# Reading an antibody interface with RsfS

The starting design is an antibody Fv against the ribosomal silencing factor RsfS from Aminobacteriaceae. All structures and outcomes here are computed predictions, not laboratory measurements.

Target: MSDKKELVNQYMFLLDALADKRGLDITLMDLGEKSTISDTFILVTANSDIHMGTLLNATEEALDKKGVSSIIEGRNSTQWCLIDAGNIVIHIFSRKGREFYHLEKVWGDCPSYSYEYLD

Starting design: VH: EVQLVQSGAEVKKPGASVKVSCKASGYTFNLVIIHWVRQAPGQGLEWIGYITPASDSTTYRRKFQGRVTMTADTSTSTVYMELSSLRSEDTAVYYCARRPFFALPGLYKVYWGQGTLVTVSS VL: DVQVTQSPSSLSASVGDRVTITCRSSQSVFVRKGKSLLSWYLHKPGKAPQLLIYEASNRASGVPDRFSGSGSGTDFTLTISSLQPEDFATYYCQQENWYTWTFGQGTKVEIK

This is the structural model for those sequences.
């Protein structure tokens, strides 16, 4: 099995939680060997301030259910909120925030998985 | 290259407030944490708190809760630390320090401002 | 409350000496990606603190090979293998729990 499948399976509970709340452009990035601080990012886009809050709450709930400690930065932000769970960091952006901060560009050479919805 | 330039020295009377600025240059103001640290004469380094400018999130050491306020102006890449109800014990050199959230191996650096002397005297 | 204690508080040494400074935390230092978030700083009067070691054992960019860090859990060590004239300074360990910092009280390394 490839390491990519293992990593996606390990964090599928977060990907599913965000998808259940209709997160946009859900992407898992494997920073692994290229970062000494964090292994993995999950990026998701919200379509409104309320939607950002919904995605944040879903992420917190999923982490709590797994007993994973985390800290939230920017809980009231309208552009970028992050949940730092140690080995993984979840980034919730507005559309403008996603473009402005350019995280995909900065780490664009890292392996990634784009979550695809099934109809 | 990242540089942090702080505002100049201040002399204040007890009970006043001081606001120290820390301006970053040489990069886009995004994935960083700005810490404030002070050193009083003859004392060690003392952490005050941090701000995350992108999310406007702050955390203060309990000792300073209620007297310190940190703010960021992302349009000017500047962070401010305001300390109120000054006492003689607040006489110190105040530093801002920039820590990246994440860095590639070998690129982890903490950048420090030059320090701002705040003197509190009658 | 986490307490971070350095030992010794001060020491006298000569150029060329091997110097060892210890740092003990009252609780296990926070671990991220298998690395203890403990740093070592050098500080001289009138200058900003200088990062020497991060993640317990990683030498910061531009830091000479004579500086090394080790340890895990609650006990950490900074070693200077051969003290140089520019190394007379005060050294601080600093732990990071999430994004909060706690400094040790410092170790002053003096001539002779």
């Amino acid at each position: 099995m490839s390491d990519k499948k293992e990593l996606v399976n390990q964090y599928m509970f977060l990907l599913d939680a965000l998808a259940d709340k209709r997160g946009l452009d859900i992407t898992l990035m494997d920073l692994g060997e290229k970062s000494t601080i964090s292994d993995t990012f999950i990026l998701v886009t919200a379509n409104s301030d309320i939607h950002m809050g919904t995605l944040l709450n879903a992420t917190e709930e999923a982490l709590d259910k797994k007993g994973v400690s985390s800290i939230i930065e920017g809980r009231n932000s309208t552009q970028w909120c992050l949940i730092d769970a140690g080995n993984i960091v979840i980034h919730i952006f507005s559309r403008k925030g996603r473009e402005f901060y350019h995280l995909e560009k900065v780490w664009g050479d890292c392996p990634s998985y784009s979550y695809e919805y099934l109809d | 290259e990242v540089q942090l330039v702080q505002s100049g020295a201040e002399v204040k009377k007890p009970g006043a407030s001081v606001k120290v600025s820390c301006k970053a240059s040489g990069y886009t103001f995004n994935l960083v944490i700005i810490h404030w640290v002070r050193q009083a004469p003859g004392q060690g380094l003392e952490w005050i708190g941090y701000i995350t400018p992108a999310s406007d999130s702050t955390t203060y050491r309990r000792k300073f809760q209620g007297r310190v306020t940190m703010t960021a102006d992302t349009s000017t890449s500047t962070v401010y630390m305001e300390l109120s109800s000054l006492r003689s014990e607040d006489t110190a050199v105040y530093y801002c320090a920039r820590r990246p959230f994440f860095a590639l191996p070998g690129l982890y650096k903490v950048y420090w401002g030059q320090g701002t002397l705040v003197t509190v005297s009658s | 409350d986490v307490q971070v204690t350095q030992s010794p508080s001060s020491l006298s040494a000569s150029v060329g000496d091997r110097v060892t400074i210890t740092c003990r935390s009252s609780q296990s230092v926070f671990v991220r990606k298998g690395k203890s978030l403990l740093s070592w700083y050098l500080h001289k009067p009138g200058k900003a603190p200088q990062l020497l070691i991060y993640e317990a054992s990683n030498r910061a960019s531009g830091v000479p090979d004579r500086f090394s860090g080790s340890g895990s859990g609650t006990d950490f060590t900074l070693t200077i293998s051969s003290l140089q004239p520019e190394d007379f300074a005060t050294y601080y360990c600093q732990q990071e729990n999430w994004y909060t910092w706690t400094f040790g009280q410092g170790t002053k390394v003096e001539i002779k």

Binder residues are marked HC (heavy chain) or LC (light chain), and unmarked residues belong to the target. Numbering is sequential along each chain.

The HC loops cover a hydrophobic surface that includes Phe41, Trp80, Leu82 and Trp107. The LC loops rest against Ile37 and Ile71 and form salt bridges with Asp39 and Asp84. This design is the first reference, the best so far, from which candidates are made and against which they are judged.

## 1. HC Ile33→Glu, HC Ala103→Pro

HC Ile33 has no stable target contact, and HC Ala103 only grazes the loop from Lys34 to Ile37. The predicted effect is negative, and no reliable pose emerges. A new charge or a stiffer backbone could disturb the binder's loops, but the mutations cannot be separated here.

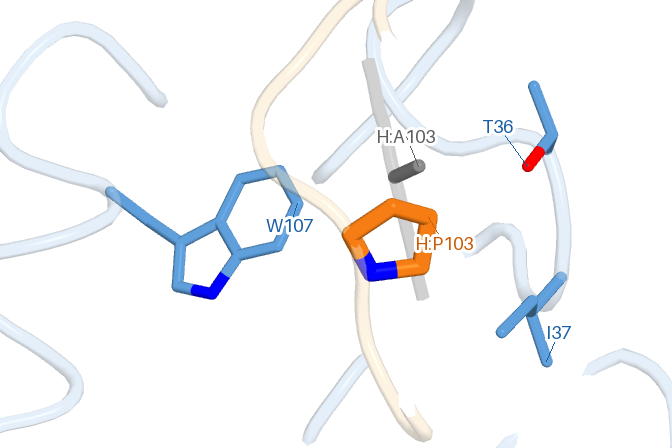
HC Ala103→Pro near Thr36, Ile37 and Trp107, with the old side chain gray, the new one orange and target residues blue. In every panel, a dashed line is a polar contact in that particular model; the text follows the consensus of the predictions, so the two can differ.

## 2. HC Leu31→Tyr, HC Ala103→Leu, LC Arg32→Phe

HC Leu31 lies against Trp80 and Leu103, HC Ala103 skims the Thr36 loop, and LC Arg32 touches Ile37 while pairing with Asp84. Computed binding goes down. The new geometry is uncertain, but phenylalanine cannot form a salt bridge, which may contribute.

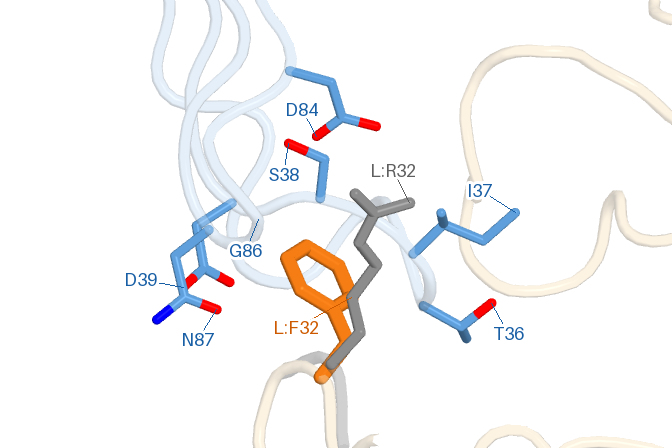
LC Arg32→Phe near Ile37 and Asp84, overlaid on the reference pose.

## 3. HC Phe101→Glu, LC Lys33→Glu, LC Trp98→His

HC Phe101 contacts Leu82, and LC Trp98 covers Ile71 and Asp84. LC Lys33 pairs with Asp39 and hydrogen-bonds to the backbone of Gly32 and Ser35. This candidate is predicted to weaken binding greatly and cannot be placed with confidence. Plausibly, one glutamate repels Asp39 while the other puts charge against a hydrophobic surface.

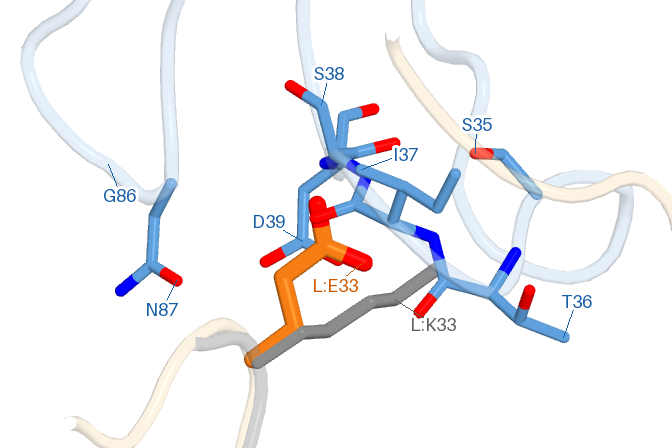
LC Lys33→Glu near Ser35 and Asp39, overlaid on the reference pose.

## 4. HC Leu31→Pro, LC Arg32→Lys, LC Tyr99→Trp

HC Leu31 meets Trp80 and Leu103. Both LC residues engage Asp84, the arginine through a salt bridge and the tyrosine through a hydrogen bond. Together the mutations have a negative predicted effect, with the pose unresolved. Lysine keeps the charge, so altered hydrogen-bond geometry or lost packing may be responsible.

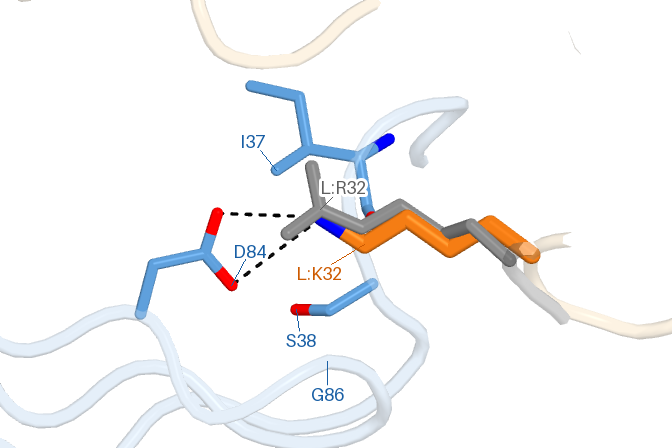
LC Arg32→Lys beside Ile37 and Asp84.

## 5. HC Ala103→Leu, LC Tyr99→Phe

HC Ala103 brushes the Thr36 loop, while LC Tyr99 rests on Ile71 and Glu73 and hydrogen-bonds to Asp84. Computed binding goes down sharply, leaving no dependable structure. Losing the tyrosine hydroxyl could be costly, as could crowding the loop with leucine.

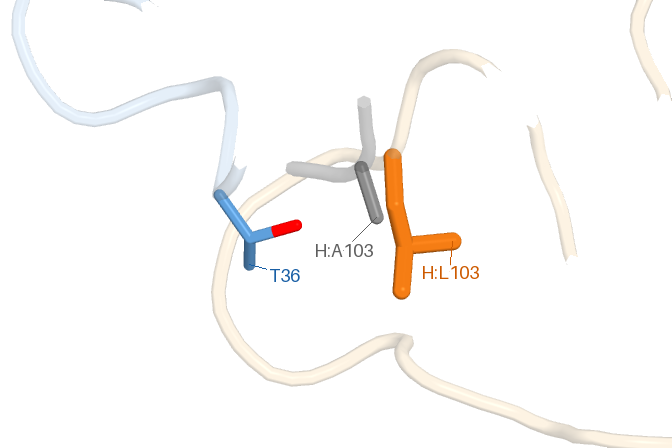
HC Ala103→Leu beside Thr36.

## 6. HC Leu104→Trp, LC Glu55→Asp, LC Tyr99→Arg

HC Leu104 touches Lys34, LC Glu55 touches Thr36, and LC Tyr99 spans Ile71, Glu73 and Asp84. The combination is predicted to weaken binding, and its contacts are uncertain. Arginine may replace the ring poorly despite the nearby acids, although either other mutation could matter.

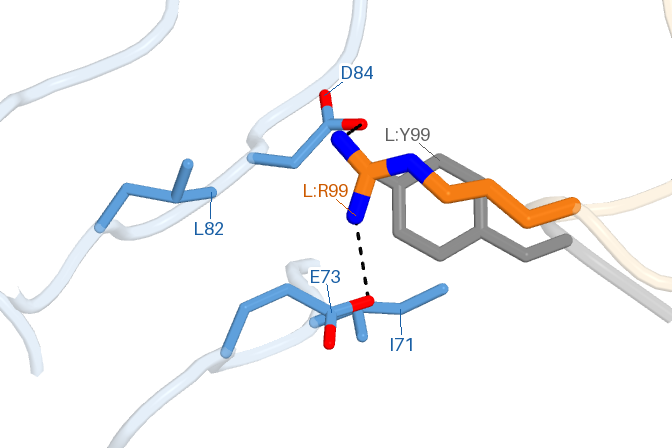
LC Tyr99→Arg among Ile71, Glu73 and Asp84.

## 7. HC Ser55→Leu

HC Ser55 hardly reaches Glu73, Gly74, Ser77 and Trp80. The predicted effect is strongly positive. Leucine settles against Glu73, Trp80, Cys81 and Leu82, probably burying nonpolar surface that the small, polar serine leaves uncovered. As the only mutation, it earns the credit, and this candidate becomes the reference.

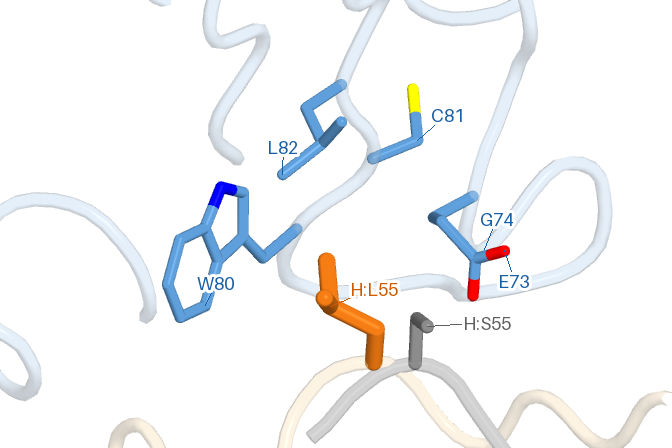
HC Ser55→Leu beside Glu73, Trp80, Cys81 and Leu82.

## 8. HC Tyr50→Asn, HC Leu55→Trp, LC Tyr99→Ile

HC Tyr50 hydrogen-bonds to Glu73, HC Leu55 occupies the Trp80 patch, and LC Tyr99 hydrogen-bonds to Asp84. Computed binding goes down steeply, with no trustworthy pose. The tyrosine hydroxyls are probably missed, and tryptophan may be too bulky for the patch.

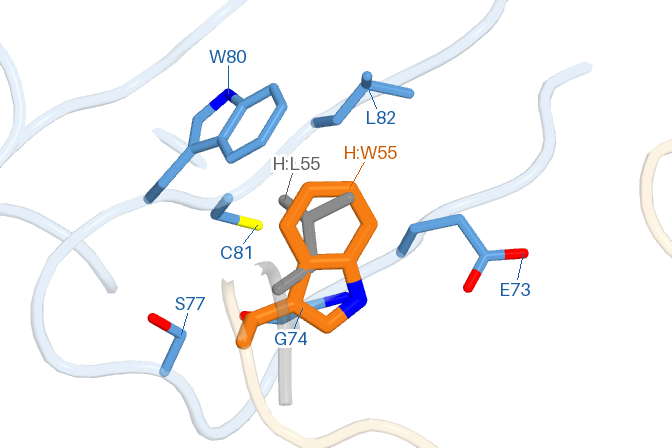
HC Leu55→Trp near Glu73, Trp80 and Leu82.

## 9. HC Thr52→Ile, HC Phe101→Leu

In the reference, HC Thr52 hydrogen-bonds to Glu73 and HC Phe101 leans on Leu82. The pair is predicted to strengthen binding, and both mutations carry forward.

HC Ile52 now packs against Glu73, while HC Leu101 only skims Ile37, Trp80 and Leu82. Nearby, HC Ser57 gains a hydrogen bond to the Gly74 backbone, and HC Leu55 leaves Cys81. The loop around HC Ile52 may sit better, but neither mutation can claim the gain alone.

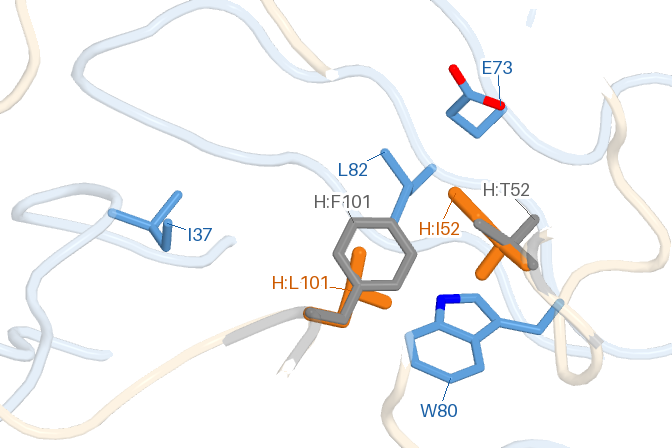
HC Thr52→Ile and HC Phe101→Leu with Ile37, Glu73, Trp80 and Leu82.

## 10. HC Leu55→Pro, HC Phe102→Leu, HC Ala103→Pro

HC Leu55 contacts Glu73, Trp80 and Leu82. HC Phe102 nestles among Ile37, Phe41, Trp80, His91 and Trp107, and the HC Ala103 backbone hydrogen-bonds to Thr36. Computed binding is essentially unchanged, so the reference stays.

HC Pro55 keeps Trp80 and Leu82, HC Leu102 meets Phe41 and Val89, and HC Pro103 lacks the Thr36 bonds. Nonpolar replacements may preserve enough packing, or gains and losses may cancel.

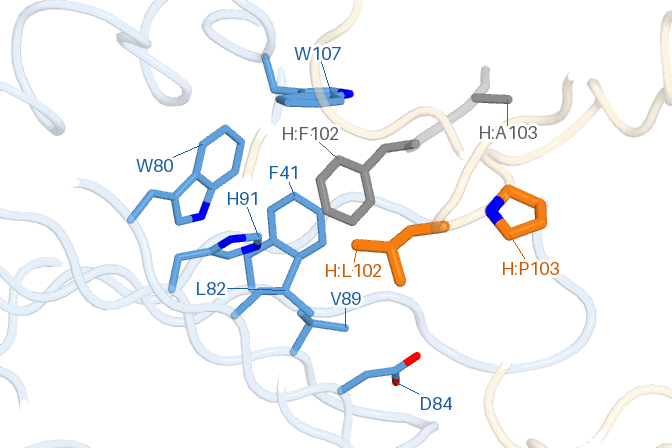
HC Phe102→Leu and HC Ala103→Pro with Phe41, Val89 and Trp107.

## 11. HC Leu55→His, LC Arg32→Leu, LC Lys33→Leu

HC Leu55 covers the Trp80 patch, while LC Arg32 and LC Lys33 pair with Asp84 and Asp39. The predicted effect is strongly negative, and the binder's placement is unclear. Likely causes include the lost salt bridges and a more polar side chain on the patch.

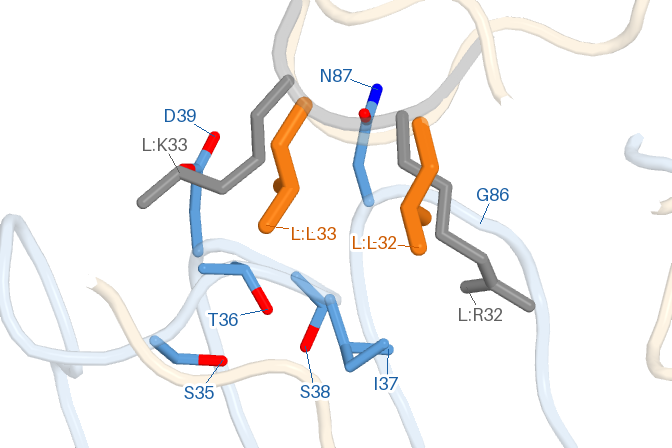
LC Arg32→Leu and LC Lys33→Leu near Ile37 and Asp39, overlaid on the reference pose.

## 12. HC Ile52→Asn, HC Leu55→Tyr, LC Arg32→Met

Both HC residues touch Glu73, with HC Leu55 also reaching Trp80 and Leu82, and LC Arg32 pairs with Asp84. These mutations are predicted to weaken binding severely. No convincing pose results, but the pattern suggests that a ring at HC position 55, a neutral LC position 32, or both are unfavorable.

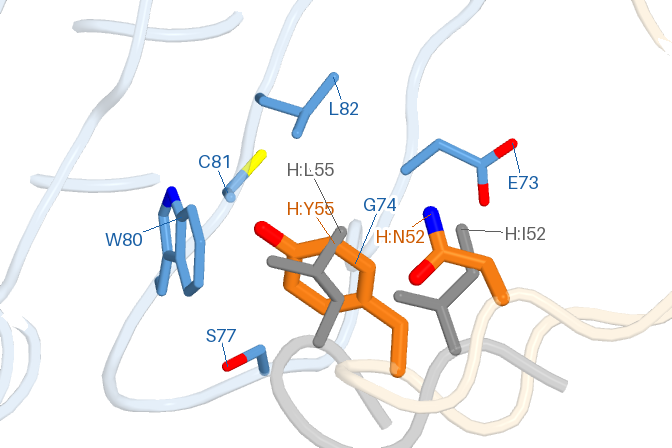
HC Ile52→Asn and HC Leu55→Tyr near Glu73, Trp80 and Leu82.

## 13. HC Tyr50→Phe, HC Phe102→His

HC Tyr50 hydrogen-bonds to Glu73, and HC Phe102 sits in the aromatic cluster around Phe41. Computed binding goes down markedly. HC Phe50 still touches Glu73 but lacks the hydrogen bond, while HC His102 contacts Ile37, Phe41, Val89 and Trp107. The missing hydroxyl or the cost of burying a polar ring could explain the drop.

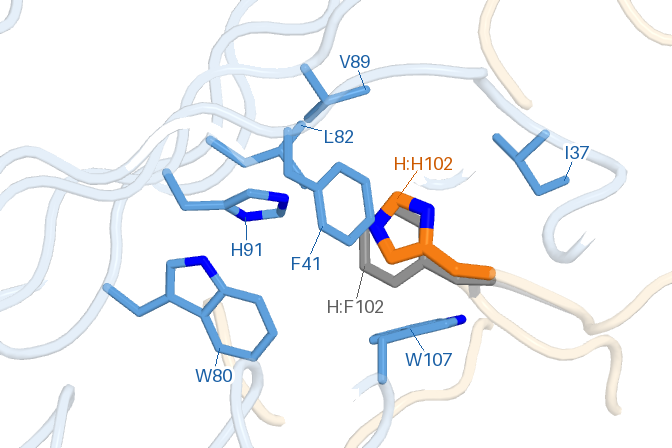
HC Phe102→His among Ile37, Phe41, Val89 and Trp107.

## 14. HC Ile34→Met, HC Ala103→Pro, LC Asn58→Thr

HC Ile34 and LC Asn58 make no lasting target contact, and HC Ala103 holds Thr36 through backbone hydrogen bonds. The predicted effect is positive, and all three mutations are kept.

HC Pro103 retains the Thr36 bonds and packs against Ile37, which HC Phe102 releases. Proline may steady the loop, but it also appears in candidates 1 and 10, so any benefit seems to depend on context. HC Met34 and LC Thr58 still lack stable contacts, leaving any contribution from them unexplained.

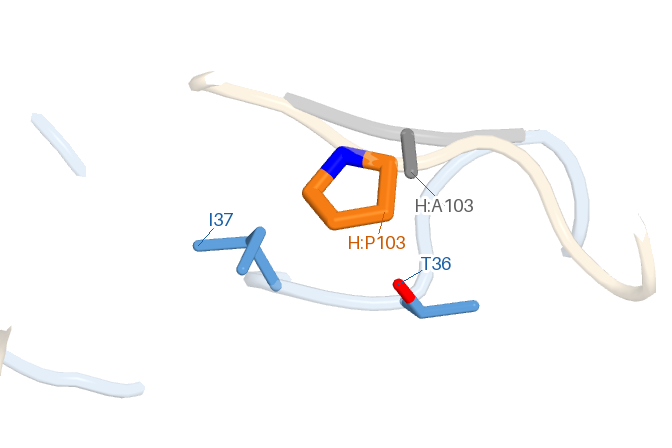
HC Ala103→Pro beside Thr36 and Ile37.

## What RsfS wants from a binder

Candidate 14 is the best overall, with predicted binding far stronger than the start's. It carries HC Ile34→Met, HC Thr52→Ile, HC Ser55→Leu, HC Phe101→Leu, HC Ala103→Pro and LC Asn58→Thr.

Final design: VH: EVQLVQSGAEVKKPGASVKVSCKASGYTFNLVIMHWVRQAPGQGLEWIGYIIPALDSTTYRRKFQGRVTMTADTSTSTVYMELSSLRSEDTAVYYCARRPLFPLPGLYKVYWGQGTLVTVSS VL: DVQVTQSPSSLSASVGDRVTITCRSSQSVFVRKGKSLLSWYLHKPGKAPQLLIYEASTRASGVPDRFSGSGSGTDFTLTISSLQPEDFATYYCQQENWYTWTFGQGTKVEIK

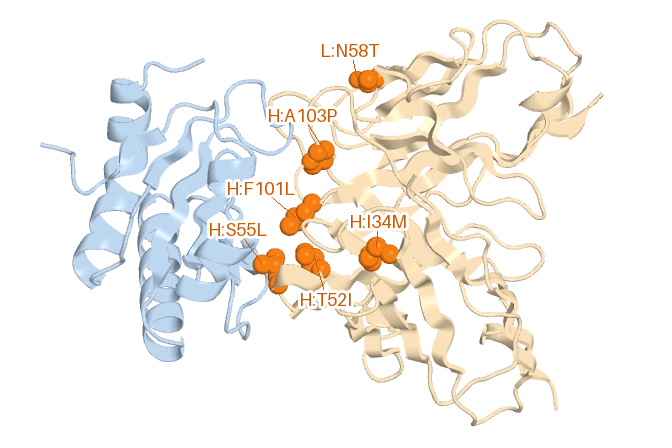
The final complex, with the target pale blue, the binder pale orange and side chains that differ from the start as orange spheres.

The predictions favor nonpolar side chains over the hydrophobic surface. The clearest case is HC Leu55 against Trp80 and Leu82. HC Phe102 suits the Phe41 cluster, where leucine also seems tolerated, and compact HC Pro103 fits beside Thr36 and Ile37.

Around that surface, they favor partners for the target's acids: HC Tyr50 for Glu73, LC Arg32 and LC Tyr99 for Asp84, and LC Lys33 for Asp39. Although the evidence comes from combined mutations, the predictions argue against removing those hydroxyls and positive charges, placing aromatic rings at HC position 55, or putting polar side chains at HC positions 101 and 102.